Engineer: The target is a SnoaL-like domain-containing protein from Nocardia: MSTSDPHHHSAWRIRAWDDTRLAERFLELGLVAVSEDDIGQDVTRFASEKALRRKILEENPGRSEQAIGTFVTYWRDFSRTMKTGDIIVLAYRDRRETLRAAVGSVAGEYEYRANEPDLRLRHRRAVRWHMTLNRSELDDDLRRAVNTPATINRFRAGDAYSRLAAMASDSEEAHGV

The starting minibinder has 70 residues: MKKEIKKLKWKLSDTLHILIAVYEELEDMIESGNSPNTEELEKIAPELEEIMDALQDAIYRLEQILEKMQ

A model of the two together, with the target as the first chain:
């Protein structure tokens, strides 16, 4: 009998440009999206990370190598490192300016939708949303990670996935689903 | 005018990423518990978060302006 080596799921935090309207679209459409750096093509089609780095520099001349490296990491995480089944947390403000978070599961692979008229939605991943909550309800370490305004980052706590998944499971039980 | 606004957006983005790196270092200090002033760091964190949020909002508004200026 073989014990499979389970995929170790990660938990991620993402922002919708601190734009309440865009965040609402993520929730309504069941997705998350990244629209930094004016990249008008599927980022997995670059021959290498060096090629992606060069494209970002062309769109942002005069930027530091460190800043460009950060953006390359955001794109790599969104398009390749993040896996279906991972937890993702959307950090957003609601219409009353309350700091909120939405907890979901990544439900699809990275895709680029060239025919999507809204440029901010072209680089996307499908998400099954489970719950929303005030950020103040999160444990301190999770809340600080959610409050970080990086485009996308991974939660550092080794048990972040388990804790967030348990929250989502408890919420679905309370709502009778 | 468009090029100058784009350069301003880039400068704010660079500034934001410096603050993110500082915030991540502060986060590490809080989580490690190695600093005798952890409680003071925990009080500073939300103020930095608000500053970083304001920068991200400003960057996004400049992006929207650039989009309208095509």
């Amino acid at each position: 009998m073989s014990t499979s080596d389970p995929h170790h799921h990660s938990a991620w935090r993402i922002r919708a440009w601190d734009d309440t309207r865009l965040a609402e679209r993520f929730l309504e459409l069941g997705l998350v999206a990244v629209s930094e750096d004016d990249i008008g093509q599927d980022v997995t089609r670059f021959a290498s990370e060096k090629a992606l780095r060069r494209k970002i520099l062309e769109e942002n001349p005069g930027r530091s190598e460190q800043a460009i490296g950060t953006f390359v990491t955001y794109w790599r995480d969104f398009s390749r490192t993040m896996k279906t089944g991972d937890i993702i947390v959307l950090a957003y403000r609601d219409r009353r300016e309350t700091l909120r978070a939405a907890v979901g599961s990544v439900a699809g692979e990275y895709e680029y939708r060239a025919n999507e008229p809204d440029l901010r939605l072209r680089h996307r991943r499908a998400v099954r949303w489970h719950m929303t909550l005030n950020r103040s309800e999160l444990d301190d370490d999770l809340r600080r990670a959610v409050n970080t305004p990086a485009t996308i980052n991974r939660f550092r706590a080794g048990d972040a996935y388990s804790r967030l998944a348990a929250m989502a499971s408890d919420s679905e039980e309370a709502h009778g689903v | 005018m468009k090029k100058e606004i784009k350069k301003l957006k880039w400068k704010l983005s660079d500034t934001l990423h410096i603050l993110i790196a500082v915030y991540e270092e502060l986060e590490d200090m809080i989580e490690s518990g190695n600093s005798p002033n952890t409680e003071e760091l925990e009080k500073i964190a939300p103020e930095l978060e608000e500053i970083m949020d304001a920068l991200q909002d400003a960057i996004y508004r400049l992006e929207q302006i650039l989009e309208k200026m095509q």

Where do they meet?

Analyst: Binder helix 1 runs from the target's Arg63, past Thr70 and Phe71, to Arg156. Helix 2 meets target residues including Asn147 and Pro149. All structures and binding effects here are computed, so experiments could disagree.

Engineer: What does Ser13→Lys/Glu49→His do to the binder?

Analyst: It is predicted to weaken binding. Ser13 and Glu49 hydrogen-bond to the target's Arg63 and Asn147 respectively, but the variant has no reliable placement. Lysine may repel that arginine.

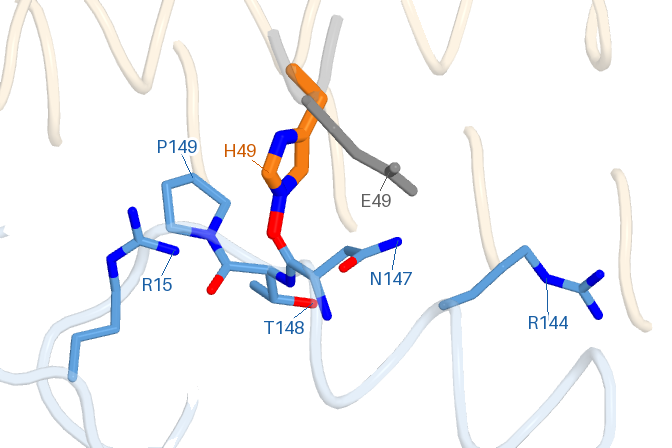
Glu49→His near the target's Arg144, Asn147 and Thr148, with the old side chain gray, the new orange and target residues blue. Each close-up shows one of several predicted models, with close polar atoms joined by dashes; the discussion ignores those that don't recur across predictions.

Engineer: And His17→Tyr/Glu31→Tyr/Glu49→His?

Analyst: This is predicted to be advantageous and becomes the baseline. The binder shifts, and Tyr17 adds the target's Ala67 to histidine's contacts with Thr70, Phe71 and Tyr74. Tyr31 trades a salt bridge to target Arg144 for packing against Arg156 and Ala157, and replaces a like-charge approach to Asp141 with a hydrogen bond. His49 hydrogen-bonds to target Thr148 and the Arg144 backbone. No swap earns sole credit.

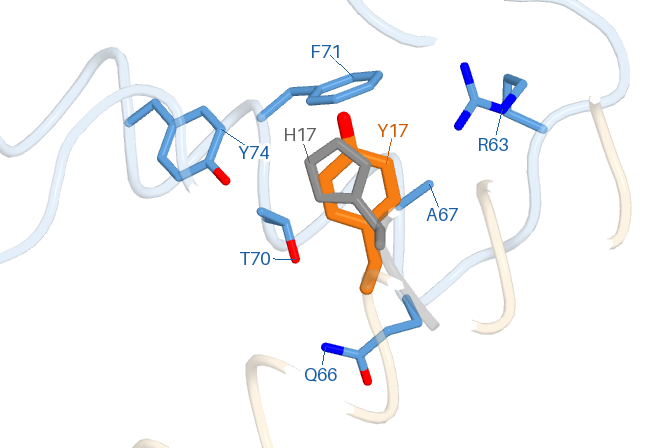
His17→Tyr among the target's Ala67, Thr70, Phe71 and Tyr74.

Engineer: What about Trp10→Phe/Tyr17→Arg/Gln56→Val?

Analyst: The prediction is weaker binding. Position 10 loses the target's Arg63, while Arg17 brings a possibly repulsive positive charge near it. Val56 retains glutamine's contact with target Pro149.

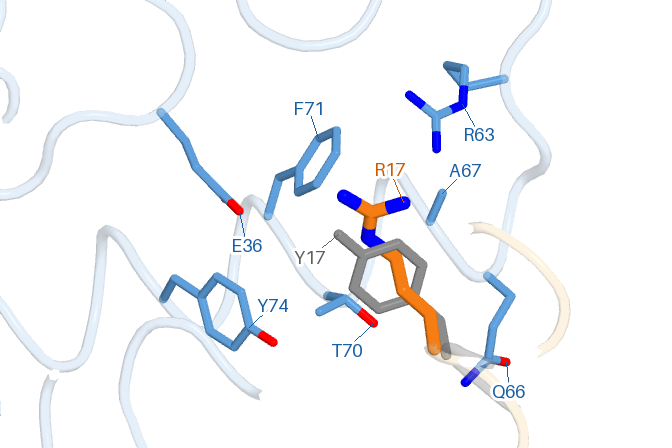
Tyr17→Arg near the target's Arg63, Ala67 and Phe71.

Engineer: How does Leu16→Pro/Ala21→Glu fare?

Analyst: It is predicted to be severely damaging. Leu16 rests on the target's Pro149 and Ala21 grazes Gln66, but the variant finds no dependable pose. Proline lacks the backbone hydrogen a helix needs, so it may disrupt helix 1.

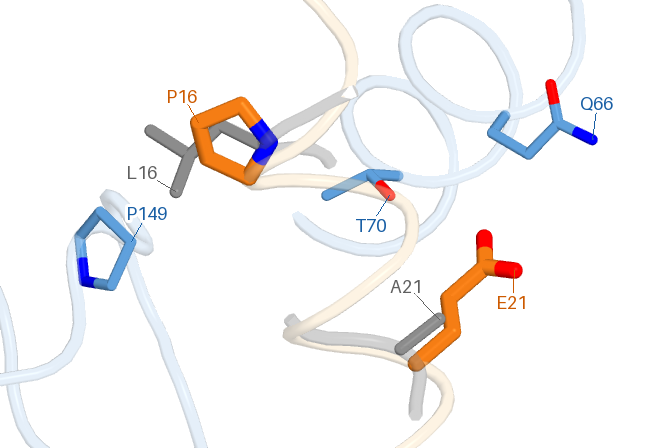
Leu16→Pro/Ala21→Glu with the target's Gln66, Thr70 and Pro149.

Engineer: Take Trp10→Phe/Pro46→Glu.

Analyst: The pair is predicted to strengthen binding and becomes the baseline. Where tryptophan touches only the target's Arg63, Phe10 also reaches Gly62, and its backbone hydrogen-bonds to Arg63. The smaller ring may fit this loop better, though it makes no steady contact in the earlier variant with Arg17. Glu46 only grazes target Arg144, which proline packs against, but may suit the helix better.

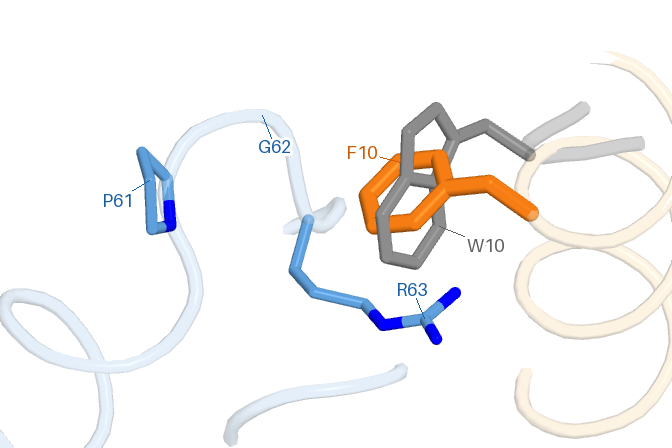
Trp10→Phe beside the target's Pro61, Gly62 and Arg63.

Engineer: What happens with Tyr17→Ser/Asp28→Trp/His49→Gly?

Analyst: Predicted binding weakens sharply, and placement becomes uncertain. The swaps remove the ring against the target's Ala67 and Phe71, a salt bridge to Arg156, and the histidine against Arg144 and Asn147. Any of these losses could matter.

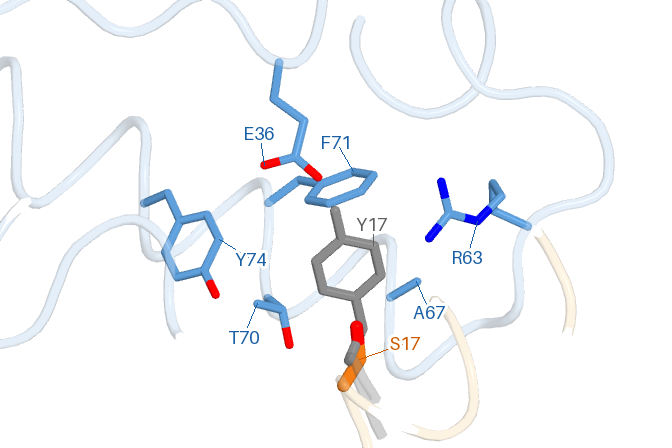
Tyr17→Ser near the target's Glu36, Ala67 and Phe71.

Engineer: And Phe10→Tyr/Glu27→Leu?

Analyst: They are predicted to be highly damaging. Tyr10 keeps its packing against the target's Arg63 but loses Gly62 and the backbone hydrogen bond, perhaps because its hydroxyl fits poorly. Leu27 touches target Arg156 more than glutamate does, yet removes a negative charge near it.

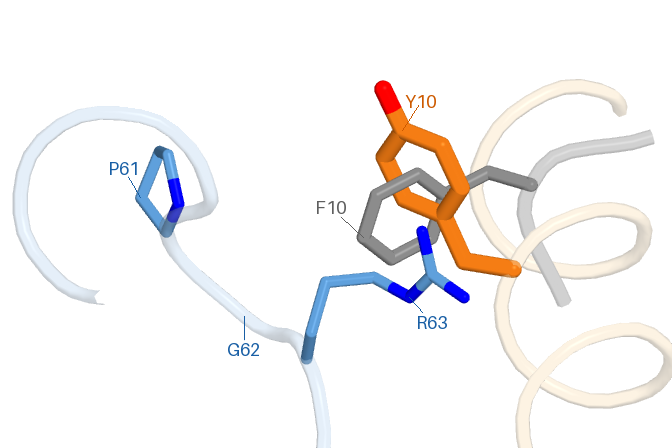
Phe10→Tyr beside the target's Gly62 and Arg63.

Engineer: What of Phe10→Leu/Tyr23→Ile?

Analyst: This variant is predicted to weaken binding. Leu10 likewise loses the target's Gly62 and the hydrogen bond to Arg63, while Ile23 gives up tyrosine's contact with Thr148. Aromatic rings may reach these surfaces better than branched side chains.

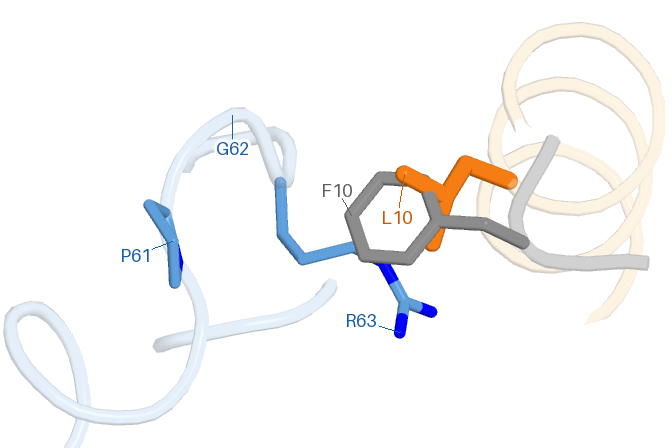
Phe10→Leu beside the target's Gly62 and Arg63.

Engineer: How about Tyr17→Arg/Glu27→Gln?

Analyst: A large loss of binding is predicted. Arg17 turns tyrosine's hydrogen bond with the target's Glu36 into a salt bridge, but again sits near the like-charged Arg63 and loses the backbone bond to Thr70. Gln27 leans on target Arg156 without glutamate's complementary charge.

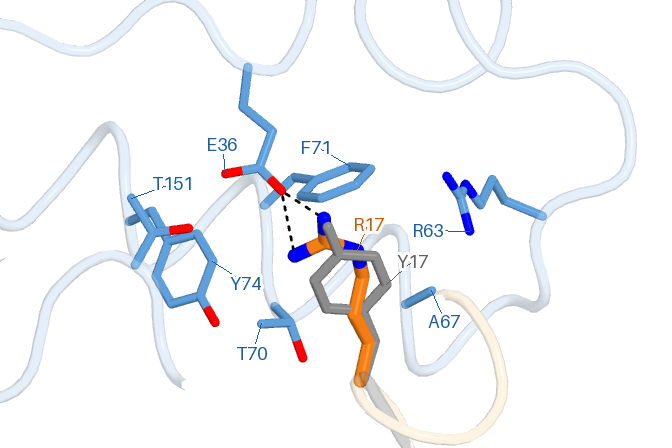
Tyr17→Arg with the target's Glu36, Arg63 and Phe71.

Engineer: Consider Ser13→Gln/Tyr17→Gln.

Analyst: That is predicted to be very damaging. Gln13 loses serine's hydrogen bond to the target's Arg63. Gln17 touches target Ala67 and hydrogen-bonds to Tyr74, but leaves Arg63 and Phe71. A flexible amide probably cannot replace a broad ring here.

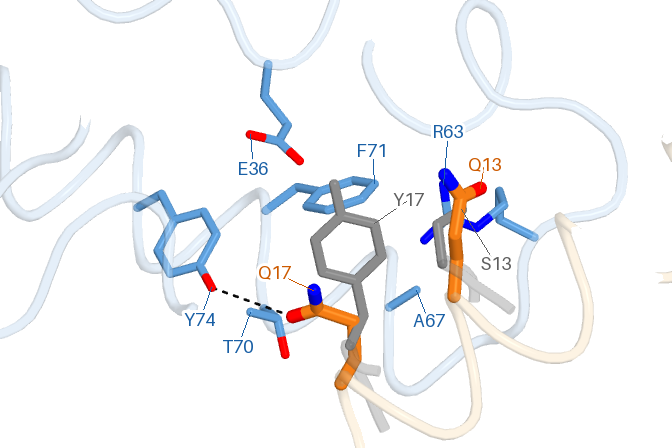
Ser13→Gln/Tyr17→Gln near the target's Arg63, Ala67 and Tyr74.

Engineer: What comes of Asp14→Ala/Leu16→Asn/Asp57→Asn?

Analyst: They are predicted to weaken binding greatly, and the binder shifts. Ala14 forfeits a salt bridge to the target's Arg63 and hydrogen bonds to Ser64, while Asn16 loses leucine's nonpolar contact with Pro149. Position 57 has no steady contact either way, so the other swaps are likelier causes.

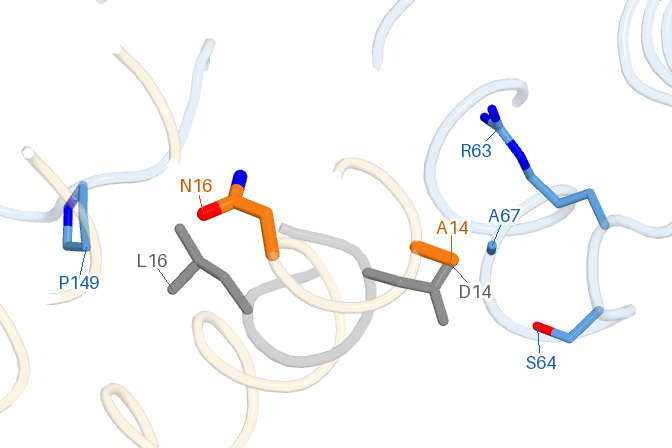
Asp14→Ala/Leu16→Asn with the target's Arg63, Ser64 and Pro149.

Engineer: And Tyr17→Asp/Tyr31→Val/Gln56→Met?

Analyst: The predicted damage is severe, with no trustworthy pose. The rings against the target's Phe71 and Arg156 both go, and the glutamine on Pro149 changes too. A short, charged aspartate probably suits the partly nonpolar surface around position 17 poorly.

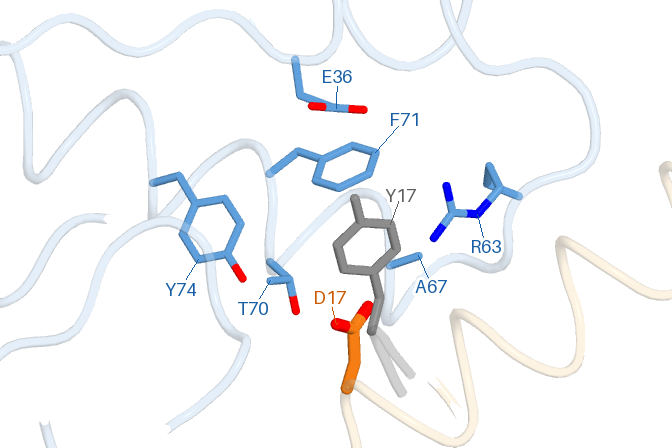
Tyr17→Asp near the target's Glu36, Ala67 and Phe71.

Engineer: What does Glu24→Asp/Asp53→Ile do?

Analyst: It is predicted to be advantageous, giving a new baseline. Asp24 drops a hydrogen bond to the target's Asn153 but keeps the Arg156 salt bridge and now packs against that arginine. Asp53 only brushes target Asn147, whereas Ile53 lies on Pro149, a natural partner for a nonpolar side chain. Either swap could be responsible.

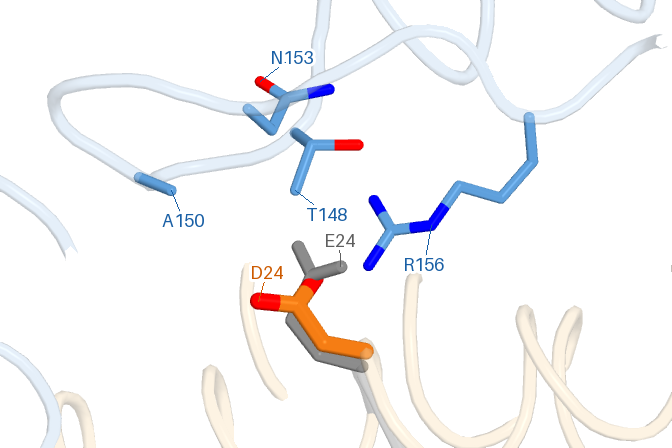
Glu24→Asp near the target's Asn153 and Arg156.

Engineer: How does Lys11→Arg/Glu42→Asp/Gln56→Asn compare?

Analyst: It is predicted to be tolerated, with no clear gain, so the baseline stays. Position 11 remains without a steady contact, and Asn56 keeps the target's Pro149. Asp42 adds a salt bridge to target Arg144, while binder Ile20 loses target Thr70.

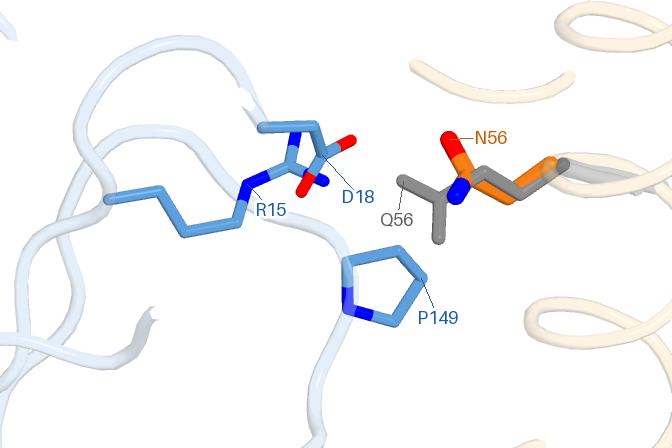
Gln56→Asn near the target's Arg15, Asp18 and Pro149.

Engineer: What about Phe10→Trp/Asp28→Val?

Analyst: Binding is predicted to weaken substantially. Trp10 loses the target's Gly62 and the backbone hydrogen bond to Arg63. Val28 touches target Arg156 but cannot form aspartate's salt bridge. Both ends of helix 1 may suffer.

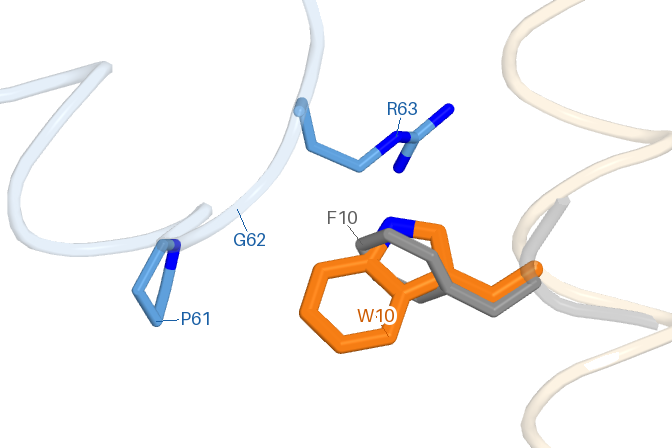
Phe10→Trp beside the target's Gly62 and Arg63.

Engineer: Take Tyr31→Phe/Met52→Leu/Gln56→Asp.

Analyst: These are predicted to be tolerated, leaving the baseline in place. Phe31 keeps the target's Arg156 and Ala157, suggesting the hydroxyl is dispensable. Leu52 and Asp56 both retain target Pro149. The aspartate gains a salt bridge to target Arg15, perhaps offset by nearby target Asp18.

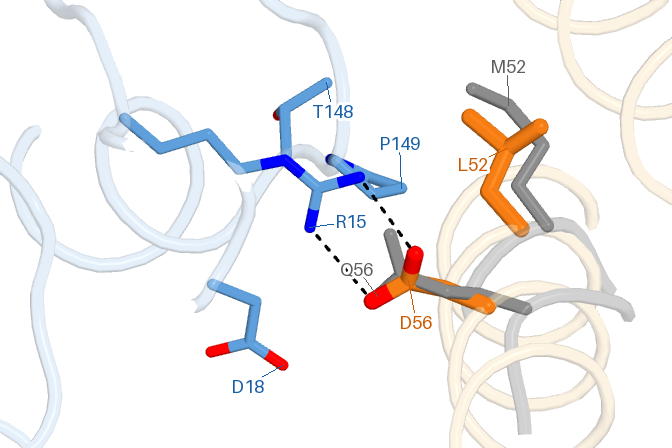
Met52→Leu/Gln56→Asp with the target's Arg15, Asp18 and Pro149.

Engineer: And Tyr23→Phe/Ile30→Val?

Analyst: Predicted binding is about unchanged, so neither swap is kept. Phe23 preserves contact with the target's Thr148 and adds Arg144, suggesting that a ring suffices here too. Position 30 has no steady contact before or after.

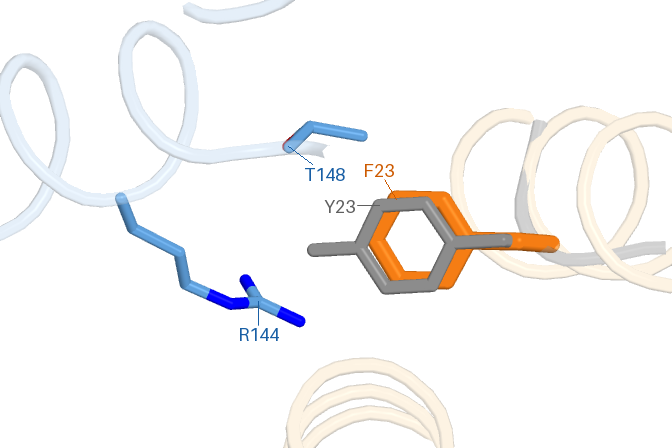
Tyr23→Phe beside the target's Arg144 and Thr148.

Engineer: Which design comes out best?

Analyst: The one carrying Trp10→Phe/His17→Tyr/Glu24→Asp/Glu31→Tyr/Pro46→Glu/Glu49→His/Asp53→Ile. It is predicted to bind far better than the start, with a confidently modelled interface.

Its sequence is: MKKEIKKLKFKLSDTLYILIAVYDELEDMIYSGNSPNTEELEKIAEELHEIMIALQDAIYRLEQILEKMQ

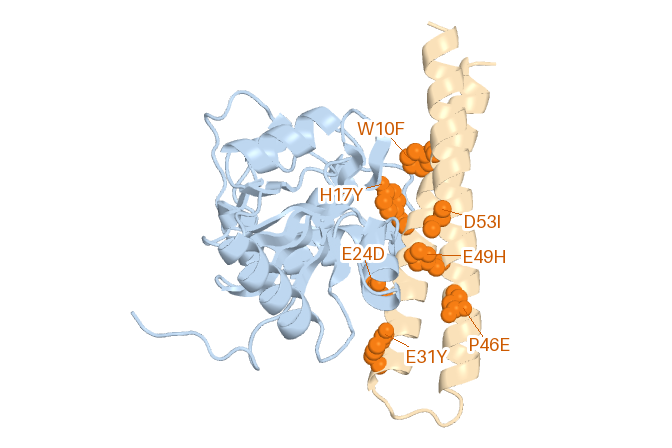
The final complex, with the target pale blue, the binder pale orange and side chains that differ from the start as orange spheres.

Engineer: So what does this target want from a binder?

Analyst: On helix 1, the predictions favor Phe10, Ser13 and Asp14 against the target's Gly62–Ser64 loop, and Tyr17 across its Ala67, Thr70 and Phe71. Acidic side chains at binder positions 24, 27 and 28 suit target Arg156, with aromatic rings at binder positions 23 and 31.

On helix 2, they favor His49 against the target's Asn147 and Thr148, Glu46 salt-bridging its Arg144, and nonpolar side chains at binder positions 52 and 53 on its Pro149. Position 56 accepts several polar residues.

They disfavor proline within helix 1, positive charge near target Arg63, losing acids near target Arg156, and replacing binder Tyr17 with small or charged residues. Because the swaps come in groups, each single-position preference remains an inference.